# Mutating a nanobody against a phage gp6-like head-tail connector protein

## The starting design

The starting design was a 126-residue nanobody set against a largely helical surface of a phage gp6-like head-tail connector protein from an uncultured archaeon. All structures and binding effects here came from computation, not experiment.

Target sequence: MATIFNTPQDVERAIAVIEWSRQYMEMNQAHISKIEYVQASLLLLRRAAGTTADLPEDRAQLVASTLKNCIKFHDLNSAEPIDPAWVSSLPALQGVRADWF

Starting nanobody: DVQLVESGGGLVQAGGSLRLSCAASGFTLSKYLTYWGRQAPGKGREWVSGISAYAGLKAYASSVKGRFTISRDNAKNTLYLQMNNLKPEDTALYYCVKREWIDDEDRNTYRDIDYWGQGTQVTVSS

In silico complex, binder last:
């Protein structure tokens, strides 16, 4: 089991960031090949809402990869970047490749 | 019971502005993904702009980016769409949507369920 998040509020914020990307991809018919990863990550996090989302290692890697790519996607397409202090507070995201976009 | 009531539509000349409102009742607007969609005559439904639960992350269709602004007033439980520099191709029935998810444990997945308002007509003359 691995943990990406420090608090349940981190899980809620991650859901919002990933859901933002899902909605943008559907709305603009963009990057449809990534939708399965986004949906799988949302299922895992939504079921773990109210917790810190302790996940098996392979699921934690999927979620971490999805989240970091969705942060990058959001920041490329929004005037307000995701708070860098929050992103830095999640050490499991360091070293994760963000190359979907 | 969930209700979404849109208002603020009307007839406007190209280049003009309108502000749409969506009064939500039966749920707390900030707890759910909510968005504006539109449907022009003879066309399918098109997503326009959305705002995420809690954090309020905003997204826009490429066709309206820079011209439309989504916002939410949590005290009034109301979603807004400010539409500037309107074009004839923006003519459509605009509706607001609440999206929530339901766990489908049997299929190890989830389903989205959308609740729709009745819509408000926007007509942009050339």
């Amino acid at each position: 089991m691995a943990t990406i998040f420090n608090t349940p509020q981190d899980v809620e914020r991650a859901i919002a960031v990933i859901e933002w990307s899902r909605q943008y991809m559907e709305m603009n018919q963009a990057h449809i090949s990534k939708i399965e990863y986004v949906q799988a990550s949302l299922l895992l996090l939504r079921r773990a809402a109210g917790t810190t989302a302790d996940l098996p290692e392979d699921r934690a890697q999927l979620v971490a990869s999805t989240l970091k790519n969705c942060i990058k996607f959001h920041d490329l397409n929004s005037a307000e970047p995701i708070d860098p202090a929050w992103v830095s507070s999640l050490p499991a995201l360091q070293g994760v490749r963000a190359d979907w976009f | 019971d969930v209700q979404l009531v849109e208002s603020g539509g009307g007839l406007v000349q190209a280049g003009g502005s309108l502000r749409l409102s969506c009064a939500a009742s039966g749920f707390t607007l900030s707890k759910y993904l909510t968005y504006w969609g539109r449907q022009a005559p003879g066309k399918g439904r098109e997503w326009v702009s959305g705002i995420s639960a809690y954090a309020g992350l905003k997204a826009y269709a490429s066709s309206v980016k820079g011209r439309f602004t989504i916002s939410r007033d949590n005290a009034k439980n109301t979603l807004y769409l400010q539409m500037n520099n309107l074009k004839p191709e923006d003519t459509a029935l605009y509706y607001c949507v609440k999206r929530e998810w339901i766990d489908d444990e049997d299929r190890n997945t989830y389903r989205d369920i959308d609740y729709w308002g009745q819509g408000t007509q926007v007509t942009v003359s050339s």

Residues were numbered sequentially along each chain, not by an antibody scheme. In the binder's CDR2 loop, Leu57 lay against target Ala16, Val17, Trp20, His74 and Ile82, while Lys58 and Ala59 also met target Trp20. Leu33 in CDR1 rested on target Glu19 and Gln23, and framework residues Trp47 and Lys65 reached target Met27 and Asn77, respectively.

The binder's CDR3 loop formed salt bridges from Arg99 to target Glu26, Asp103 to target Arg47, and Asp112 to target Arg22. Its Trp101 leaned on target Arg46, and its Tyr110 on target Gln39 and Leu43.

Each round mutated the running best, initially this design, and was compared with it.

## Round 1: threonine in place of Ser52, alanine in place of Glu105

Ser52 in CDR2 only grazed target Ala16, and Glu105 in CDR3 only grazed target Arg47. The modelled interface improved, and both mutations were carried forward. Thr52 nestled against target Ala16, Glu19 and Trp20, while Ala105 stayed peripheral. Binder Tyr60 and Ser62 gained hydrogen bonds to target Asn28. Threonine's extra methyl group plausibly filled a small gap, although the mutations were not tested separately.

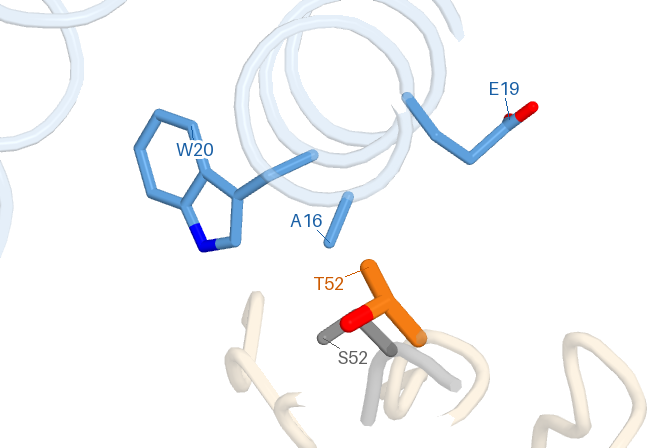
Threonine in place of Ser52 near target Ala16, Glu19 and Trp20, with the old side chain gray, the new one orange and target residues blue. Dashes in these pictures mark polar contacts in a single prediction; the text follows the consensus of the predictions, so the two can differ.

## Round 2: aspartate in place of Glu100, valine in place of Ile102

Neither CDR3 residue had a lasting contact with the target. Predicted affinity rose, and this variant became the running best. The shorter side chains made no steady contact either, but binder Tyr35 now met target Gln23 and Met27, and binder Tyr110 reached target Leu42. The effect was presumably indirect, perhaps through loop shape.

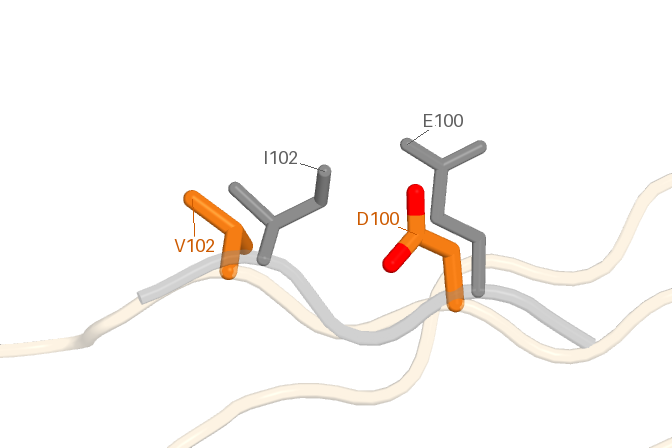
Aspartate in place of Glu100 and valine in place of Ile102, with no target residue near enough to draw.

## Round 3: serine in place of Arg99, asparagine in place of Tyr110

Arg99 paired with target Glu26, despite lying near the like-charged target Arg22. Tyr110 covered target Arg22, Gln39, Leu42 and Leu43. The variant was predicted to bind far worse and was dropped. It could not be placed reliably on the target. Losing the salt bridge, the ring over the leucines, or both could have been responsible.

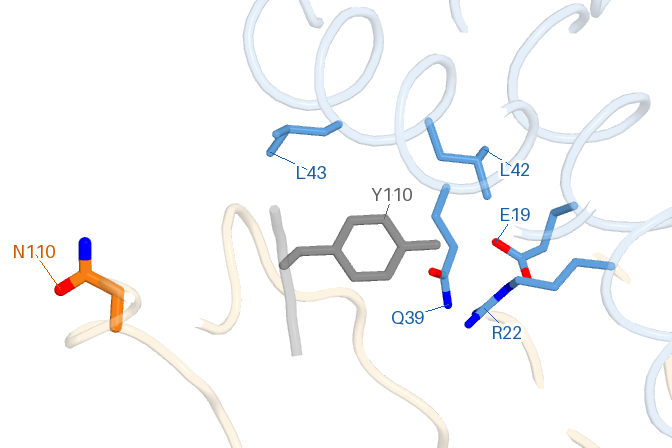
Asparagine in place of Tyr110, overlaid on the earlier pose, with target Arg22, Gln39, Leu42 and Leu43.

## Round 4: histidine in place of Gly50, glutamate in place of Trp101

Gly50 in CDR2 brushed target Gln23 and Met27, and Trp101 rested on target Arg46. The modelled interface deteriorated sharply, and neither mutation was kept. No dependable binding arrangement emerged. Histidine may have crowded a tight spot, while glutamate removed the kind of aromatic face that stacks well against arginine.

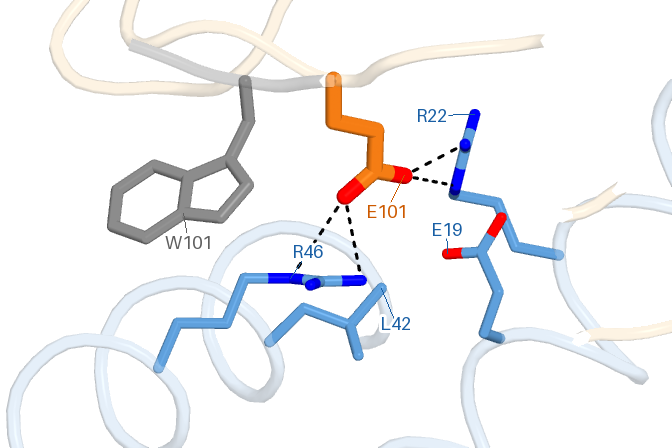
Glutamate in place of Trp101, with target Glu19, Arg22, Leu42 and Arg46.

## Round 5: glutamate in place of both Trp101 and Thr109

Trp101 lay against target Arg46, while Thr109 skimmed target Leu43 and Arg47. Predicted affinity fell steeply, so the running best stood. The binder's position was again uncertain. Acidic side chains might seem suited to these arginines, but this pair apparently could not replace the tryptophan's packing.

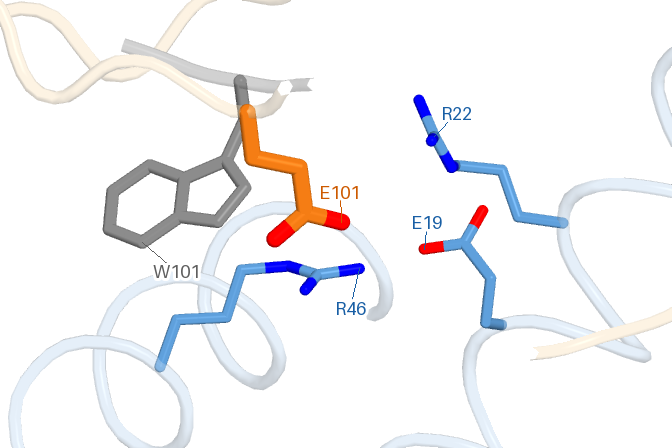
Glutamate in place of Trp101, overlaid on the earlier pose, with target Glu19, Arg22 and Arg46.

## Round 6: serine in place of Thr52, valine in place of Ile113

Thr52 fitted against target Ala16, Glu19 and Trp20, whereas Ile113 in CDR3 had no steady contact. This variant was predicted to bind much worse and was discarded. Ser52 merely grazed target Ala16, Val113 stayed clear, and binder Tyr35 lost its packing on target Gln23 and Met27. Together with round 1, this suggested that the threonine methyl mattered, although valine could have contributed.

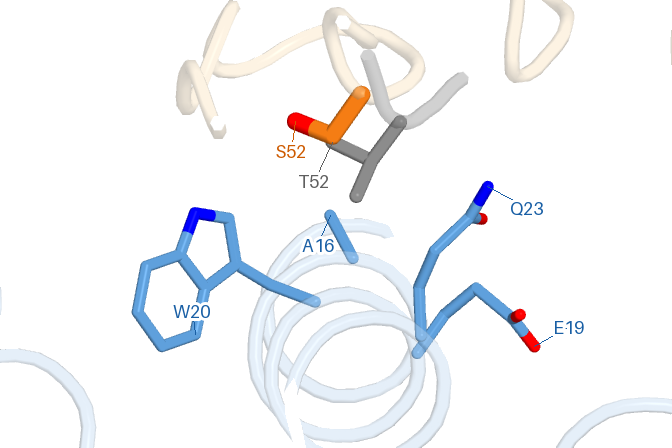
Serine in place of Thr52, with target Ala16, Glu19, Trp20 and Gln23.

## Round 7: aspartate in place of Leu33, methionine in place of Thr34

In CDR1, Leu33 contacted target Glu19 and Gln23, and Thr34 lightly touched target Gln23. The modelled interface improved, and both mutations joined the running best. Asp33 formed a salt bridge with target Arg46, binder Tyr35 gained a hydrogen bond to target Glu19, and Met34 remained marginal. The new polar interactions probably outweighed the repulsion between Asp33 and the adjacent target Glu19.

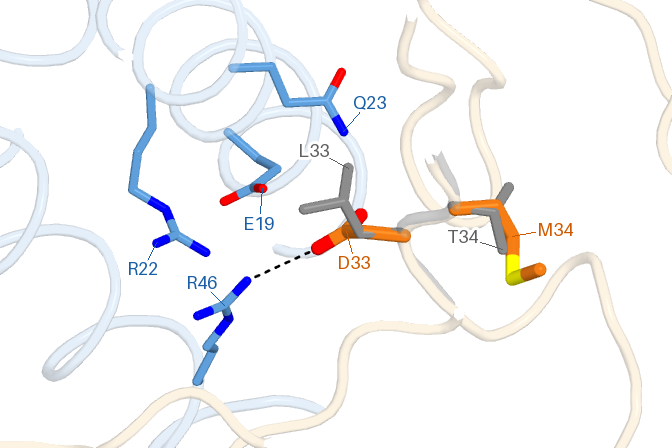
Aspartate in place of Leu33 and methionine in place of Thr34, with target Glu19, Arg22, Gln23 and Arg46.

## Round 8: phenylalanine in place of Asp33, valine in place of Ile113

Asp33 sat against target Glu19 and paired with target Arg46, while Ile113 had no steady partner. Predicted affinity fell, and the pair was rejected. Phe33 still touched target Glu19, but the salt bridge disappeared, as did the contacts of binder Tyr35 and Thr52 with that glutamate. Val113 made no steady contact. Relieving the charge repulsion apparently did not repay these losses.

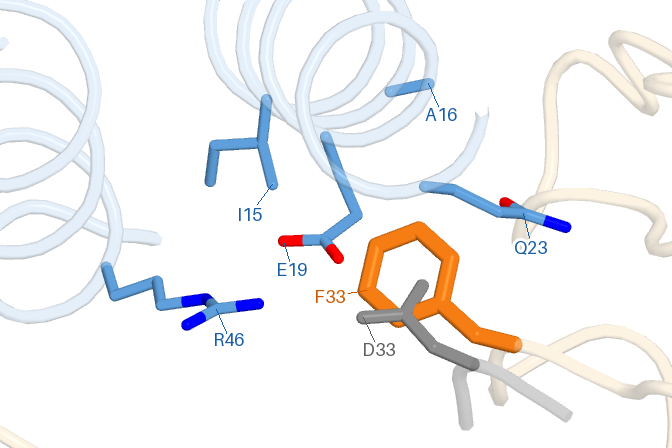
Phenylalanine in place of Asp33, with target Glu19, Gln23 and Arg46.

## Round 9: asparagine in place of Tyr54, leucine in place of Ala59

In CDR2, Tyr54 leaned on target Glu12, and Ala59 on target Trp20 and Met27. The modelled interface deteriorated greatly, leaving the running best unchanged. Asn54 scarcely reached target Glu12, Leu59 kept only target Trp20, and binder Tyr60 lost its backbone hydrogen bond to target Asn28. The larger leucine may have shifted the binder, though the missing tyrosine ring could also have mattered.

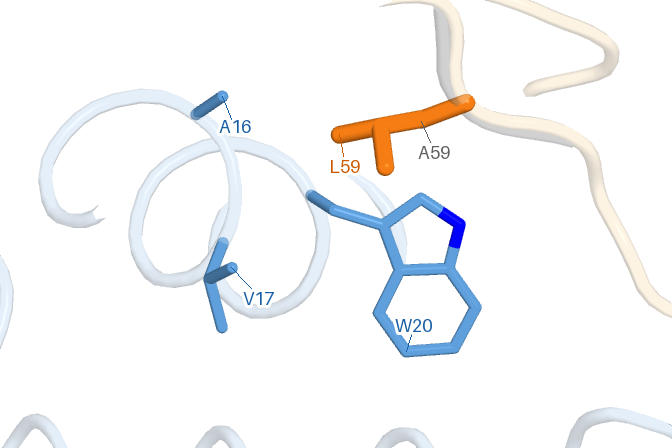
Leucine in place of Ala59, with the old binder overlaid on the new pose, near target Ala16, Val17 and Trp20.

## Round 10: phenylalanine in place of Asp33, serine in place of Thr109

Asp33 bridged to target Arg46 beside target Glu19, and Thr109 lay at the fringe of target Leu43 and Arg47. Predicted affinity fell heavily, and the variant was set aside. Phe33 packed against target Glu19 and Gln23 with no salt bridge, while Ser109 stayed at the fringe. A second decline with phenylalanine pointed to the value of the charge at position 33.

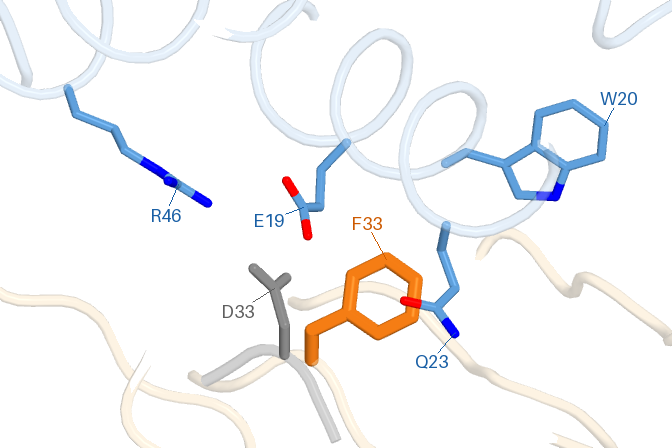
Phenylalanine in place of Asp33, with target Glu19, Trp20, Gln23 and Arg46.

## Round 11: leucine in place of Ala105, aspartate in place of Asn108

Ala105 brushed target Arg47, to which Asn108 in CDR3 made a hydrogen bond. Predicted affinity was essentially unchanged, and the running best was retained. Leu105 had no lasting contact, and Asp108 only skimmed target Leu43 and Arg47, forming no salt bridge. The hydrogen bond therefore seemed dispensable.

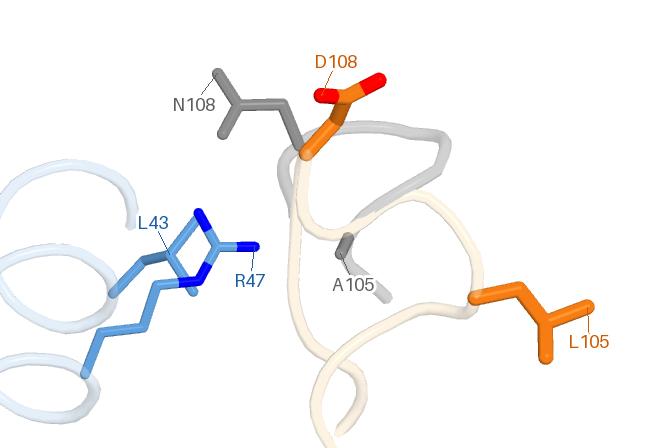
Aspartate in place of Asn108 and leucine in place of Ala105, with target Leu43 and Arg47.

## Round 12: arginine in place of Thr109, tryptophan in place of Tyr110

Thr109 grazed target Leu43 and Arg47, and Tyr110 covered target Gln39, Leu42 and Leu43. The variant was predicted to bind about as well and was not adopted. Trp110 kept the tyrosine's contacts and extended to target Arg22 and Arg46, but binder Tyr35 lost its hydrogen bond to target Glu19. Arg109 remained peripheral. The patch seemed to accept a larger ring without rewarding it.

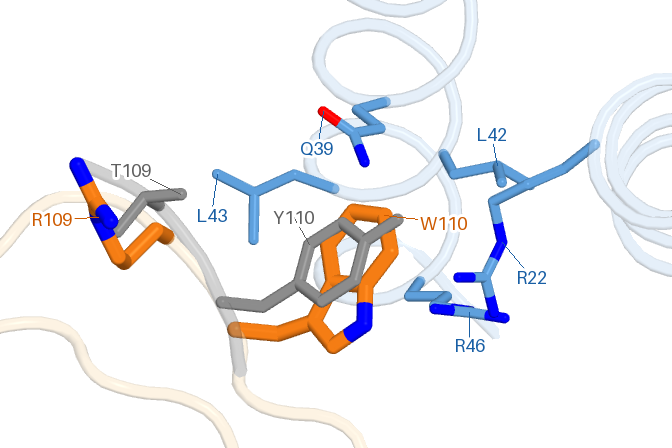
Tryptophan in place of Tyr110 and arginine in place of Thr109, with target Arg22, Gln39, Leu42, Leu43 and Arg46.

## Round 13: methionine in place of Ala59, aspartate in place of Arg99

Ala59 sat against target Trp20 and Met27, and Arg99 paired with target Glu26. The modelled interface deteriorated severely, and both mutations were dropped. No reliable placement was found. Aspartate would put a negative charge near target Glu26, and methionine may have been too bulky for the alanine's site.

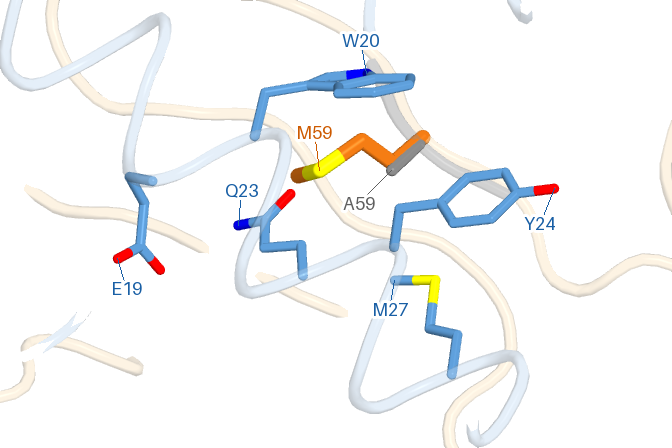
Methionine in place of Ala59, overlaid on the earlier pose, with target Trp20, Gln23, Tyr24 and Met27.

## Round 14: isoleucine in place of Ala59, glutamate in place of Trp101

Ala59 touched target Trp20 and Met27, while Trp101 lay on target Arg46. The pair was predicted to bind far worse and was not kept. Ile59 added contacts with target Gln23 and Tyr24, and Glu101 formed a salt bridge with target Arg46, yet also approached target Glu19. That repulsion, the lost ring or crowding at position 59 may have outweighed the added contacts.

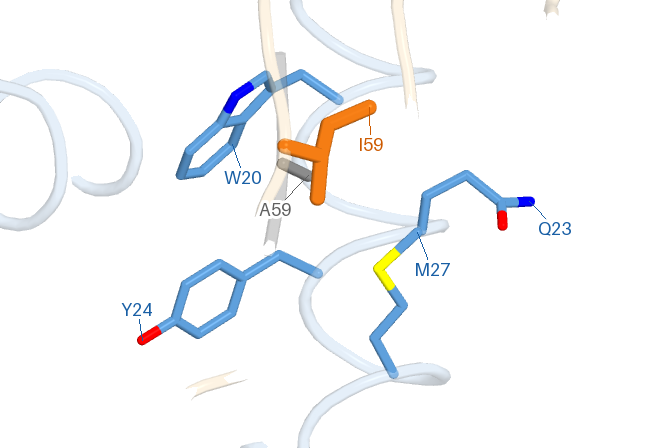
Isoleucine in place of Ala59, with target Trp20, Gln23, Tyr24 and Met27.

## Round 15: leucine in place of Asn108, asparagine in place of Asp112

Asn108 hydrogen-bonded to target Arg47, and Asp112 paired with target Arg22 while lying near target Glu26. Predicted affinity held roughly level, so the running best stayed. Both bonds disappeared, but new hydrogen bonds joined binder Tyr35 to target Arg22 and binder Trp47 to target Glu26. These, with relief of the repulsion from target Glu26, may have compensated.

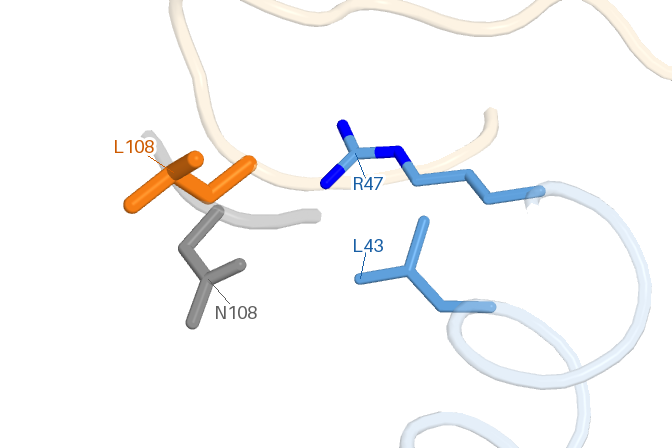
Leucine in place of Asn108, with target Leu43 and Arg47.

## Round 16: tyrosine in place of Arg99, aspartate in place of Tyr110

Arg99 supplied the salt bridge to target Glu26, and Tyr110 lay over target Gln39, Leu42 and Leu43. Predicted affinity fell drastically, and the variant was rejected. Its position on the target was unresolved. Tyrosine could not supply the positive charge, and aspartate was probably a poor partner for the leucines.

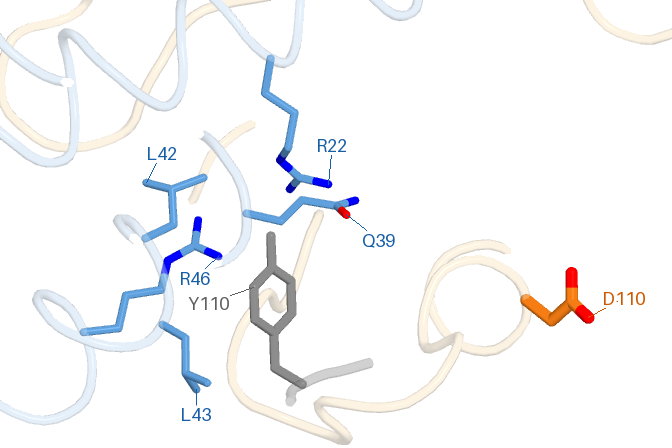
Aspartate in place of Tyr110, overlaid on the earlier pose, with target Gln39, Leu42 and Leu43.

## Round 17: isoleucine in place of Ala55, tryptophan in place of Arg99

Ala55 in CDR2 just reached target Ala16, and Arg99 paired with target Glu26. The modelled interface deteriorated markedly, and neither mutation was retained. The binder found no convincing placement. As with the earlier replacements of Arg99, the missing positive charge was a likely cause, though isoleucine's bulk could not be excluded.

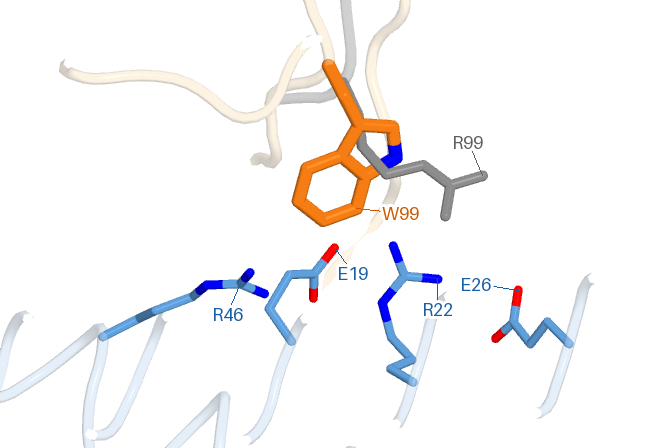
Tryptophan in place of Arg99, with target Glu19, Arg22, Glu26 and Arg46.

## Round 18: valine in place of Gly50, histidine in place of Tyr110

Gly50 lay close to target Gln23 and Met27, and Tyr110 rested on target Gln39, Leu42 and Leu43. The variant was predicted to bind much worse and was discarded. No trustworthy arrangement was obtained. Valine may not have fitted the glycine's space, and histidine's smaller, more polar ring may have covered the leucines poorly.

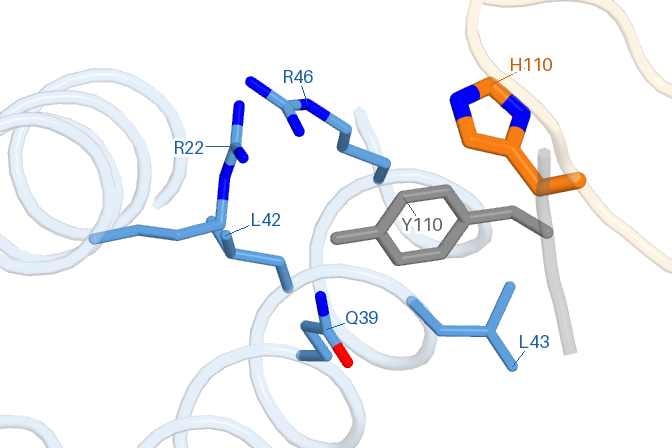
Histidine in place of Tyr110, with target Arg22, Gln39, Leu42, Leu43 and Arg46.

## Round 19: tyrosine in place of both Ile51 and Arg99

Ile51 in CDR2 made only glancing contact with target Gln23, while Arg99 bridged to target Glu26. Predicted affinity fell sharply, and the running best stood. The complex could not be modelled with confidence. The lost charge pair was again a plausible cause, although Tyr51 might also have disturbed the binder's own packing.

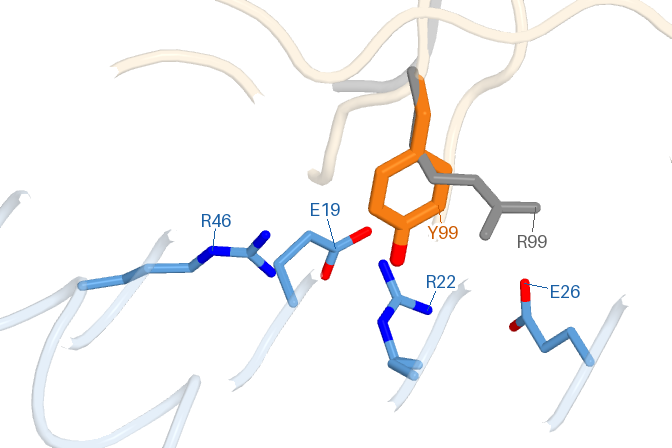
Tyrosine in place of Arg99, overlaid on the earlier pose, with target Glu19, Arg22, Glu26 and Arg46.

## The resulting design

The overall best was the round 7 design, carrying Asp33, Met34, Thr52, Asp100, Val102 and Ala105. It was predicted to bind far better than the starting nanobody, with a confidently modelled interface.

Final sequence: DVQLVESGGGLVQAGGSLRLSCAASGFTLSKYDMYWGRQAPGKGREWVSGITAYAGLKAYASSVKGRFTISRDNAKNTLYLQMNNLKPEDTALYYCVKRDWVDDADRNTYRDIDYWGQGTQVTVSS

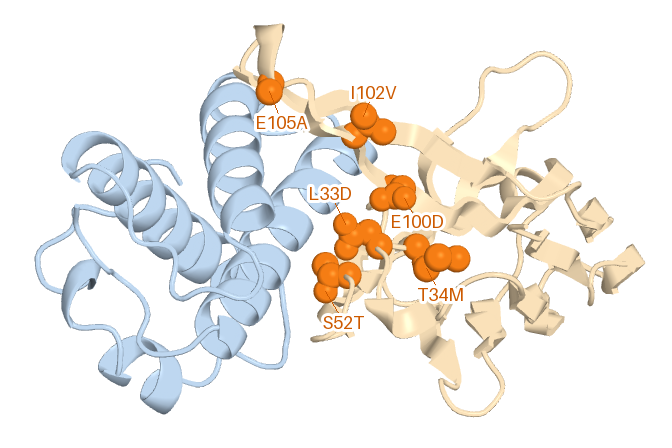
The final complex, with the target pale blue, the binder pale orange and side chains differing from the start as orange spheres.

## What the predictions favored against this target

Because mutations came in pairs, preferences at single positions remained inferences. Around target Ala16, Trp20 and Met27, the predictions favored a snug fit, with threonine at binder position 52, glycine at 50 and alanine at 59. Binder Leu57 and Tyr35 contributed packing there but were never varied.

The charged surface favored arginine at binder position 99 for target Glu26, and aspartate at 33 and tryptophan at 101 for target Arg46. Target Leu42 and Leu43 favored a large aromatic side chain, tyrosine or tryptophan, at binder position 110. Binder positions 105, 108 and 112 appeared more tolerant.

The predictions argued against added bulk at binder positions 50 and 59, phenylalanine at 33, serine at 52, glutamate at 101, smaller polar residues at 110, and every replacement tried for Arg99.